Engineer: The target is a DUF2059 domain-containing protein from Acinetobacter gerneri.

Target sequence: MKRYQYLLLSSFILIFSNSCFASPASKDTVYEVLHASKVDQIIKSMQNERYINFYSDSMIKGLKEANPNITQLQEQQIREHIKKYLQSTDFEIYFKNQLSWPFLSYFEEEELIHLLQIYEAPLAQQFFEQEYKRYLDLNDESFKKYSLTKDQDLEEKIQKMLNTL

Starting minibinder: MKVNKEEKKILEVIEKKLEKIKEKLYDFKNKPFVPFIGFILYKAFKLISYYKNGGTFPSDGSEEFLKSMDELIEKYKKEE

Computed backbone of the complex, before any changes:
Amino acid sequence: MKRYQYLLLSSFILIFSNSCFASPASKDTVYEVLHASKVDQIIKSMQNERYINFYSDSMIKGLKEANPNITQLQEQQIREHIKKYLQSTDFEIYFKNQLSWPFLSYFEEEELIHLLQIYEAPLAQQFFEQEYKRYLDLNDESFKKYSLTKDQDLEEKIQKMLNTL
Amino acid sequence: MKVNKEEKKILEVIEKKLEKIKEKLYDFKNKPFVPFIGFILYKAFKLISYYKNGGTFPSDGSEEFLKSMDELIEKYKKEE
């Protein structure tokens, strides 16, 4: 476990980690930033039965317009697949990966570490908790606006599952 | 909540990069979860401004940012 000792000591070897070069953003550090900003609470709100039903109703309405002959049994199977997907670890990973691109594309590792330190401060954690509490209120107009945003990749995955039924 | 000169310089770099990402969000019309990306960037902007300004949150900036994200969301809905 020599890395933390090297980063903290003022030897000529450890100094290079403070002054040598910008390191590319790592996915692990971006995930830590997302975690510190309470993204997991957003994911939990999307895995809630009320959200799943709301999203499924909208999806099935669109599918029926394009495919008027969808049976009641097929509709029930689609709802079950949507629920199973949204509650899966695969969805959690997919959602986090989609949120990761701006940080991976524009930040260097040192900048992300400083952002993470800011996020982990007690005041920032209180700020995130208050913001996500408001955001997670299912009666909030902002939550409804965000949940109705088009999600082409989710729609393609559901269409792929429908083609295999 | 005191920020030394080195920390302030880093915060300014981070802030400039966040602004660049915000300018490009409009170009992400077919990417999933763009409004959540905007929301995450808004939180980062607000905290960076808090630390740069000695612990004072910019009250007007947060409402303007949320309004601009609402307008972006509505634009995506209508264009599809």
């Amino acid at each position: 476990m020599k890395r933390y000792q090297y980063l903290l000591l003022s030897s000529f070897i450890l100094i290079f980690s403070n002054s040598c070069f910008a390191s590319p953003a790592s996915k692990d550090t971006v995930y830590e930033v997302l975690h510190a900003s309470k993204v997991d609470q957003i994911i939990k709100s999307m895995q809630n039965e009320r959200y799943i039903n709301f999203y499924s109703d909208s999806m099935i309405k669109g599918l029926k317009e394009a495919n008027p002959n969808i049976t009641q049994l097929q509709e029930q199977q689609i709802r079950e697949h949507i629920k199973k997907y949204l509650q899966s670890t695969d969805f959690e990973i997919y959602f986090k990966n989609q949120l990761s691109w701006p940080f991976l594309s524009y930040f260097e590792e040192e900048e992300l570490i400083h952002l993470l330190q800011i996020y982990e401060a007690p005041l920032a954690q209180q700020f995130f908790e208050q913001e996500y509490k408001r955001y997670l209120d299912l009666n909030d107009e902002s939550f409804k606006k965000y949940s109705l945003t088009k999600d082409q990749d989710l729609e393609e995955k559901i269409q792929k599952m429908l083609n295999t039924l | 909540m005191k920020v030394n000169k080195e920390e302030k310089k880093i915060l300014e770099v981070i802030e400039k990069k966040l602004e660049k990402i915000k300018e490009k969000l409009y170009d992400f019309k077919n990417k999933p979860f763009v409004p959540f990306i905007g929301f995450i960037l808004y939180k980062a902007f607000k905290l960076i401004s808090y630390y740069k300004n000695g612990g004072t949150f910019p009250s007007d900036g947060s409402e303007e940012f949320l309004k601009s994200m609402d307008e972006l969301i509505e634009k995506y809905k209508k264009e599809e």

Analyst: All structures and binding effects here come from computation, not measurement.

Engineer: The binder's Val13 grazes the target's Glu111. Would Val13Ile hurt the predicted grip?

Analyst: No, binding should hold steady. Isoleucine also only grazes Glu111, so its extra carbon seems to add little. We keep the starting design as the reference.

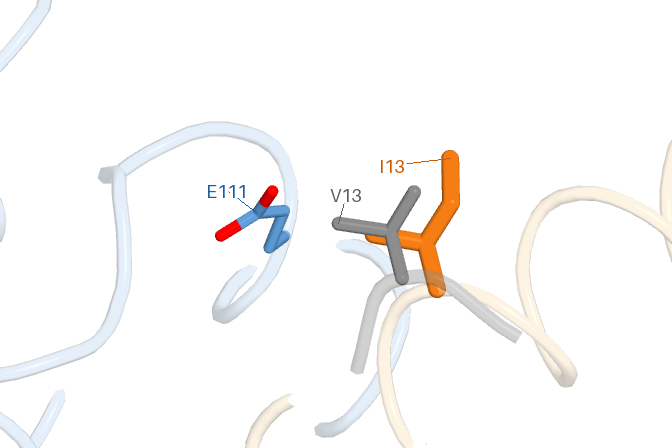
Val13Ile near Glu111, with the old side chain gray, the new one orange and target residues blue. The close-ups each come from a single predicted structure, whose polar contacts are dashed; the text counts only contacts that most of the models share.

Engineer: Binder Lys43 packs against the target's Phe127 and Phe128. Is predicted binding better after Lys43Leu, or not?

Analyst: Far better, and this becomes the reference. Leucine keeps those contacts and adds target Glu131 and Tyr132. This largely aromatic patch probably prefers a hydrocarbon to a charge.

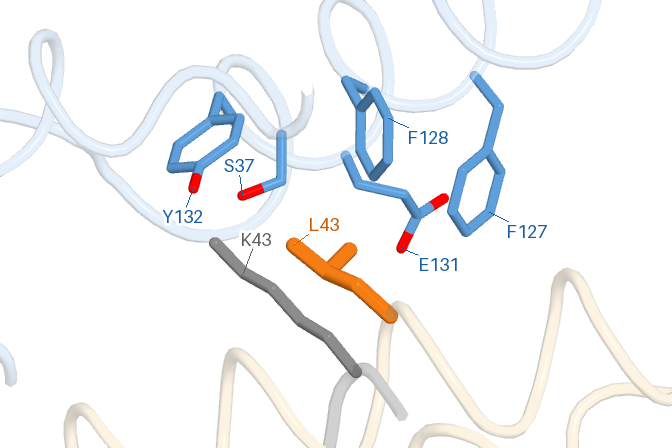
Lys43Leu with target Phe127, Phe128, Glu131 and Tyr132.

Engineer: Is Lys24Leu + Phe33Met + Ile37Thr + Phe39Ile expected to increase affinity? On the target, Lys24 brushes Tyr106, Phe33 meets Tyr94, Phe95 and Gln98, Ile37 meets Leu99 and Pro102, and Phe39 meets Tyr132 and Tyr135.

Analyst: No, a large decrease is expected. No reliable binding arrangement emerges. Losing aromatic and hydrophobic packing may contribute, but no single mutation can be blamed.

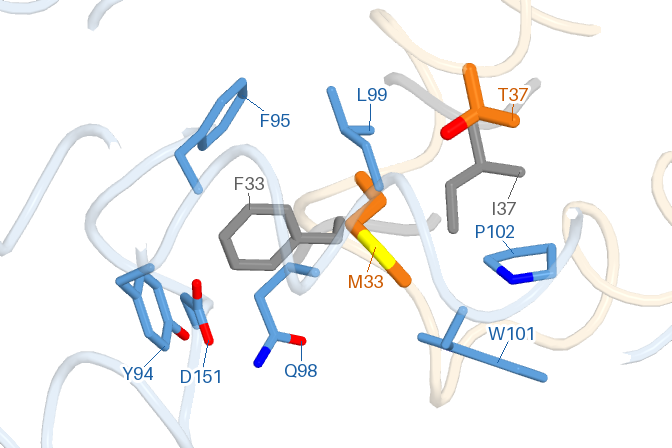
Phe33Met and Ile37Thr with target residues including Tyr94, Phe95, Leu99 and Pro102.

Engineer: Binder Ala44 just reaches target Tyr119. Does Ala44Val make the association less stable?

Analyst: Yes, much less stable in the prediction. Valine packs against Tyr119, but the binder shifts, suggesting too little room for a branched side chain.

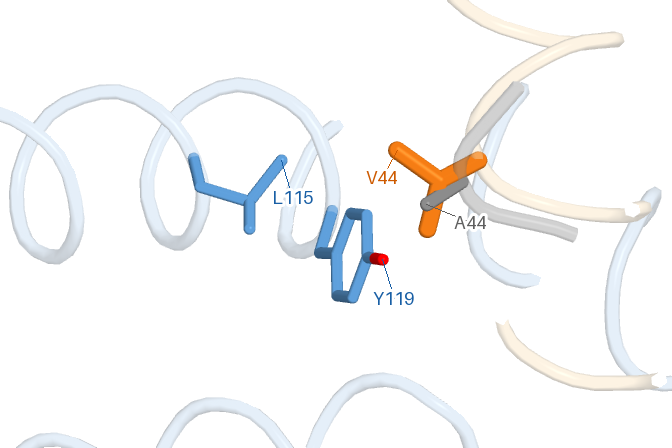
Ala44Val with target Leu115 and Tyr119.

Engineer: Binder Tyr51 rests on target Ile118. Say what Tyr51Ile does to the interaction.

Analyst: It tightens the modelled interaction, giving a new reference. Isoleucine hardly touches Ile118, but the binder repositions, bringing its Val13 against target Glu111 and its Phe36 against target Ser147. Removing the ring may let it settle better.

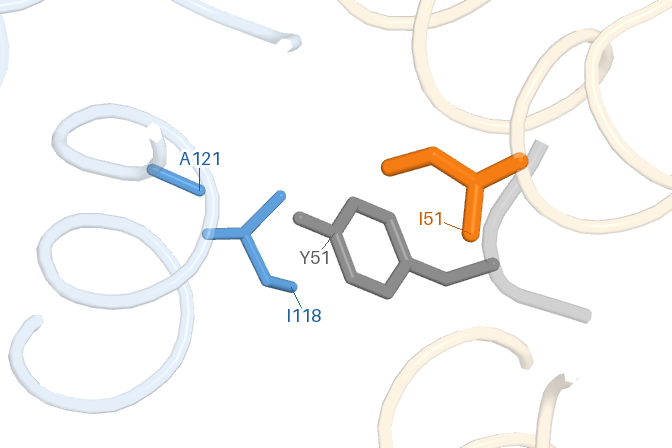
Tyr51Ile with target Ile118 and Ala121.

Engineer: Binder Lys17 forms a salt bridge with target Glu111, packs on Phe107 and hydrogen-bonds to Tyr106's backbone. Would Lys17Arg hurt the grip?

Analyst: No, predicted binding is about the same, so the reference stays. Arginine loses the hydrogen bond but keeps the packing and salt bridge, which may matter more.

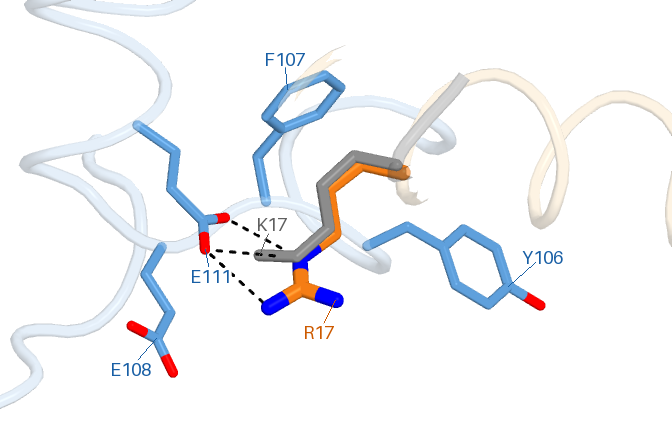
Lys17Arg with target Tyr106, Phe107, Glu108 and Glu111.

Engineer: Is binding better after Ile40Met + Tyr42Lys + Leu47Phe + Phe57Gln, or not? On the target, Ile40 touches Val39, Leu99 and Phe103, while Tyr42 hydrogen-bonds to Tyr135. Leu47 touches Tyr119, Ala124, Phe127 and Phe128, and Phe57 touches Phe127.

Analyst: It's predicted to be worse. Met40 adds target Leu34, Lys42 bonds to Tyr146 instead, Phe47 trades Tyr119 and Phe128 for Ile118 and Leu123, and Gln57 has no lasting contact. Thinner packing around target Phe127 and Phe128 could be responsible, though the effects aren't separable.

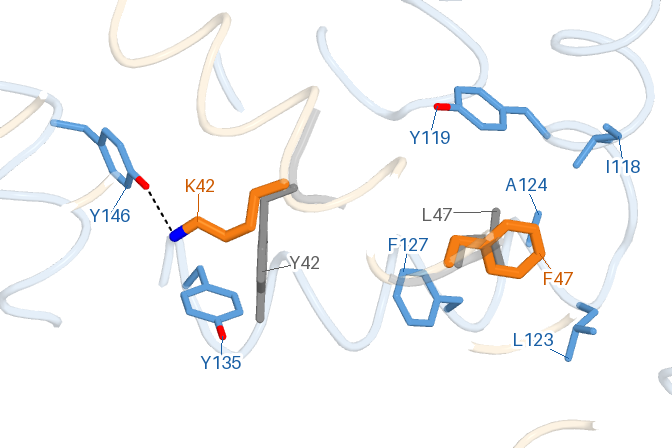
Leu47Phe and Tyr42Lys with target residues including Tyr119, Phe127, Tyr135 and Tyr146.

Engineer: Binder Phe39 lies against target Ile42, Tyr132 and Tyr135. Is Phe39Met expected to increase affinity?

Analyst: No, a large decrease is expected. Methionine keeps the tyrosines and exchanges Ile42 for Leu136. A flexible chain probably fills this aromatic site less well than a flat ring.

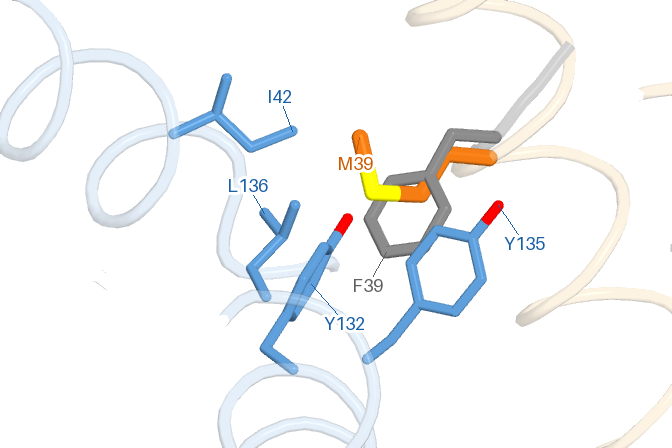
Phe39Met with target Ile42, Tyr132, Tyr135 and Leu136.

Engineer: Does Val13Ile + Glu15Leu + Pro32Glu + Ile73Val make the association less stable? Val13 touches target Glu111, Pro32 touches Gln98 and Ile73 touches Tyr146, while Glu15 has no steady partner.

Analyst: No, computed stability is about the same, and the reference stands. The binder shifts, and Glu32 reaches target Leu148, Lys150 and the Gln152 backbone, but nears the like-charged Asp151. Val73 moves to target Lys145, Ile13 grazes Glu111 and Leu15 stays unengaged. Gains and losses may cancel.

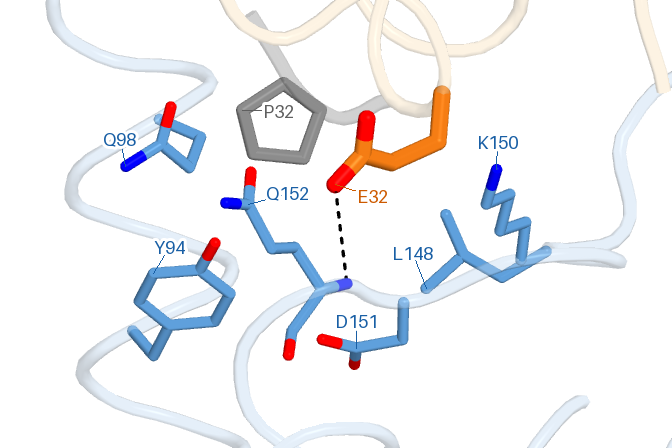
Pro32Glu with target residues including Gln98, Lys150, Asp151 and Gln152.

Engineer: Binder Ile40 sits against target Val39, Leu99 and Phe103. Say what Ile40Ala does to the interaction.

Analyst: It greatly loosens the predicted interaction. Alanine holds none of those contacts, probably leaving a hydrophobic hollow unfilled.

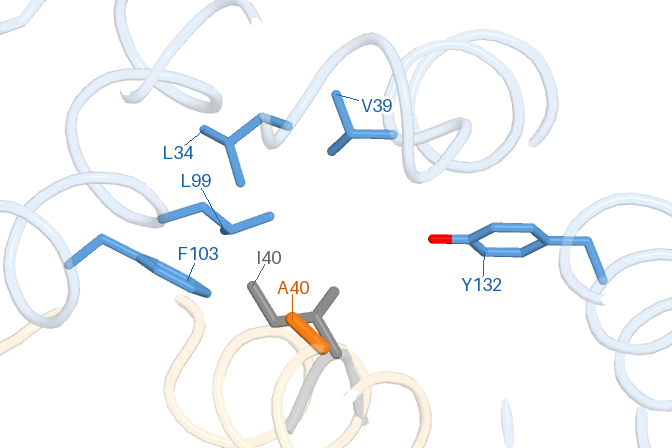
Ile40Ala with target residues including Val39, Leu99 and Phe103.

Engineer: Binder Lys24 now packs against target Tyr106. Would Lys24Leu alone hurt the grip?

Analyst: Yes, predicted binding weakens sharply. Leucine still meets Tyr106, but the binder moves and its Ile14 loses target His114 and Leu115. The contacts don't reveal why lysine suits this position.

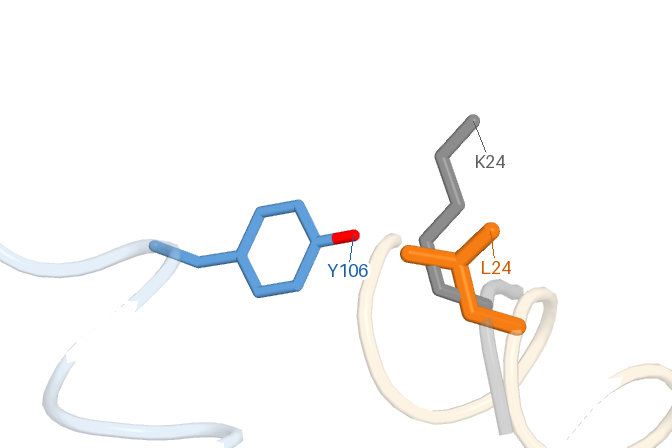
Lys24Leu with target Tyr106.

Engineer: Is binding better after Ile14Val + Phe28His + Leu43Asn + Asp70Asn, or not? On the target, Ile14 touches Phe107, His114 and Leu115, and Phe28 touches Trp101. Leu43 occupies the Phe127 patch, and Asp70 salt-bridges Lys145.

Analyst: It's worse in the prediction. His28 keeps Trp101, but Val14 and Asn43 make only glancing contacts, and Asn70 loses the salt bridge. Any of these changes could contribute.

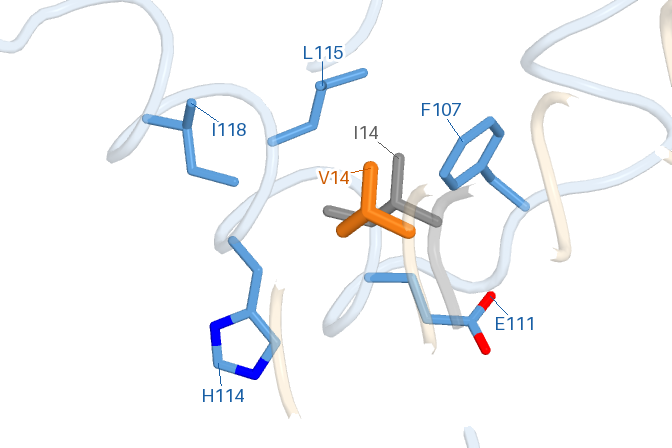
Ile14Val with target Phe107, Glu111, His114, Leu115 and Ile118.

Engineer: With Ile51 in the binder, Ala44 still grazes target Tyr119. Is Ala44Val expected to increase affinity now?

Analyst: No, a large decrease is expected again. Valine packs on Tyr119, while binder Leu43 loses target Phe127 and binder Ile14 loses target His114. The added bulk seems to disturb packing elsewhere.

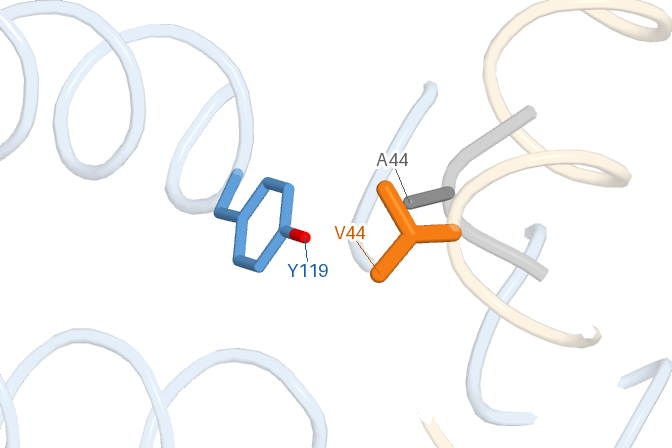
Ala44Val with target Tyr119.

Engineer: Does Lys17Arg + Ile21Ala + Pro32Glu + Lys77Leu make the association less stable? Lys17 pairs with target Glu111, Ile21 touches Pro102, Tyr106 and Phe107, and Pro32 touches Gln98. Lys77 has no steady partner.

Analyst: No, the modelled association becomes more stable, making this the reference. Arg17 keeps the salt bridge, Ala21 retains only Tyr106, Glu32 meets target Lys150 and Leu77 brushes target Lys145. Binder Lys24 gains target Trp101, and binder Asn30 hydrogen-bonds to target Gln98. Lys17Arg alone was neutral, and the gain can't be assigned to one mutation.

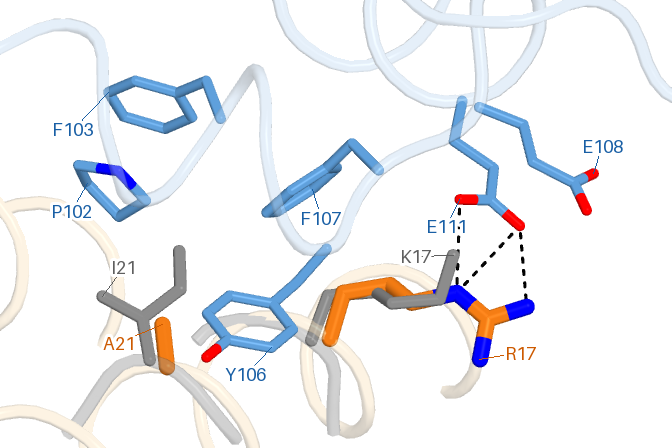
Lys17Arg and Ile21Ala with target residues including Pro102, Tyr106, Phe107 and Glu111.

Engineer: Binder Arg17 packs on target Phe107 and salt-bridges Glu111. Say what Arg17Tyr does to the interaction.

Analyst: It loosens the predicted interaction greatly. Tyrosine packs against target Tyr106, Phe107 and Glu111 but cannot form the salt bridge. Since lysine and arginine both serve, positive charge is probably what counts.

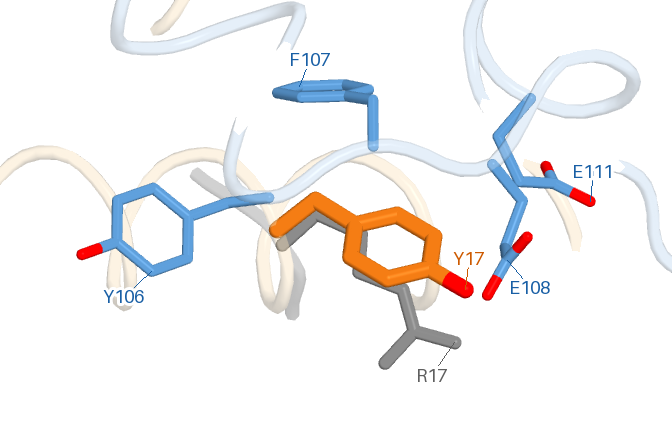
Arg17Tyr with target Tyr106, Phe107, Glu108 and Glu111.

Engineer: Which design is best overall?

Analyst: The one carrying Lys17Arg + Ile21Ala + Pro32Glu + Lys43Leu + Tyr51Ile + Lys77Leu, predicted to bind far better than the start.

Final sequence: MKVNKEEKKILEVIEKRLEKAKEKLYDFKNKEFVPFIGFILYLAFKLISYIKNGGTFPSDGSEEFLKSMDELIEKYLKEE

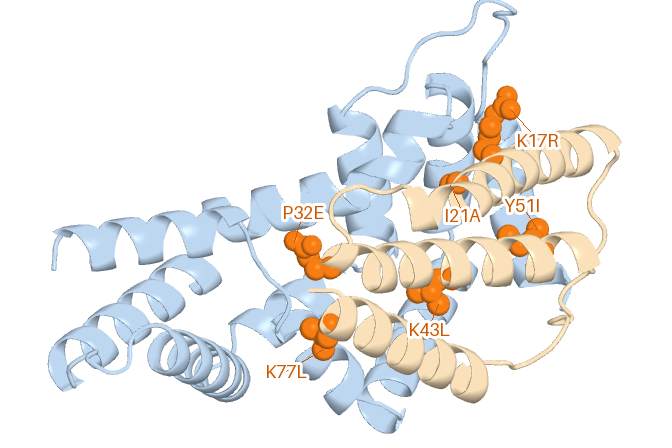
The final complex, with the target pale blue, the binder pale orange and side chains that differ from the start as orange spheres.

Engineer: What does this target want from a binder?

Analyst: The predictions favor a hydrophobic face on the binder's second helix: an aromatic ring at 39 against target Tyr132 and Tyr135, a sizeable aliphatic side chain at 40 against Leu99, and leucine at 43 against Phe127 and Phe128. Binder Phe33, Phe36, Ile37 and Leu47 extend that face, though none was tested alone. The first helix needs a positive charge at 17 for target Glu111, and does better with lysine than leucine at 24.

Extra contact isn't always helpful: the predictions prefer alanine to valine at binder position 44, and isoleucine to tyrosine at 51. They argue against crowding 44, shrinking 40, removing the ring at 39, placing a charge at 43 or losing the one at 17.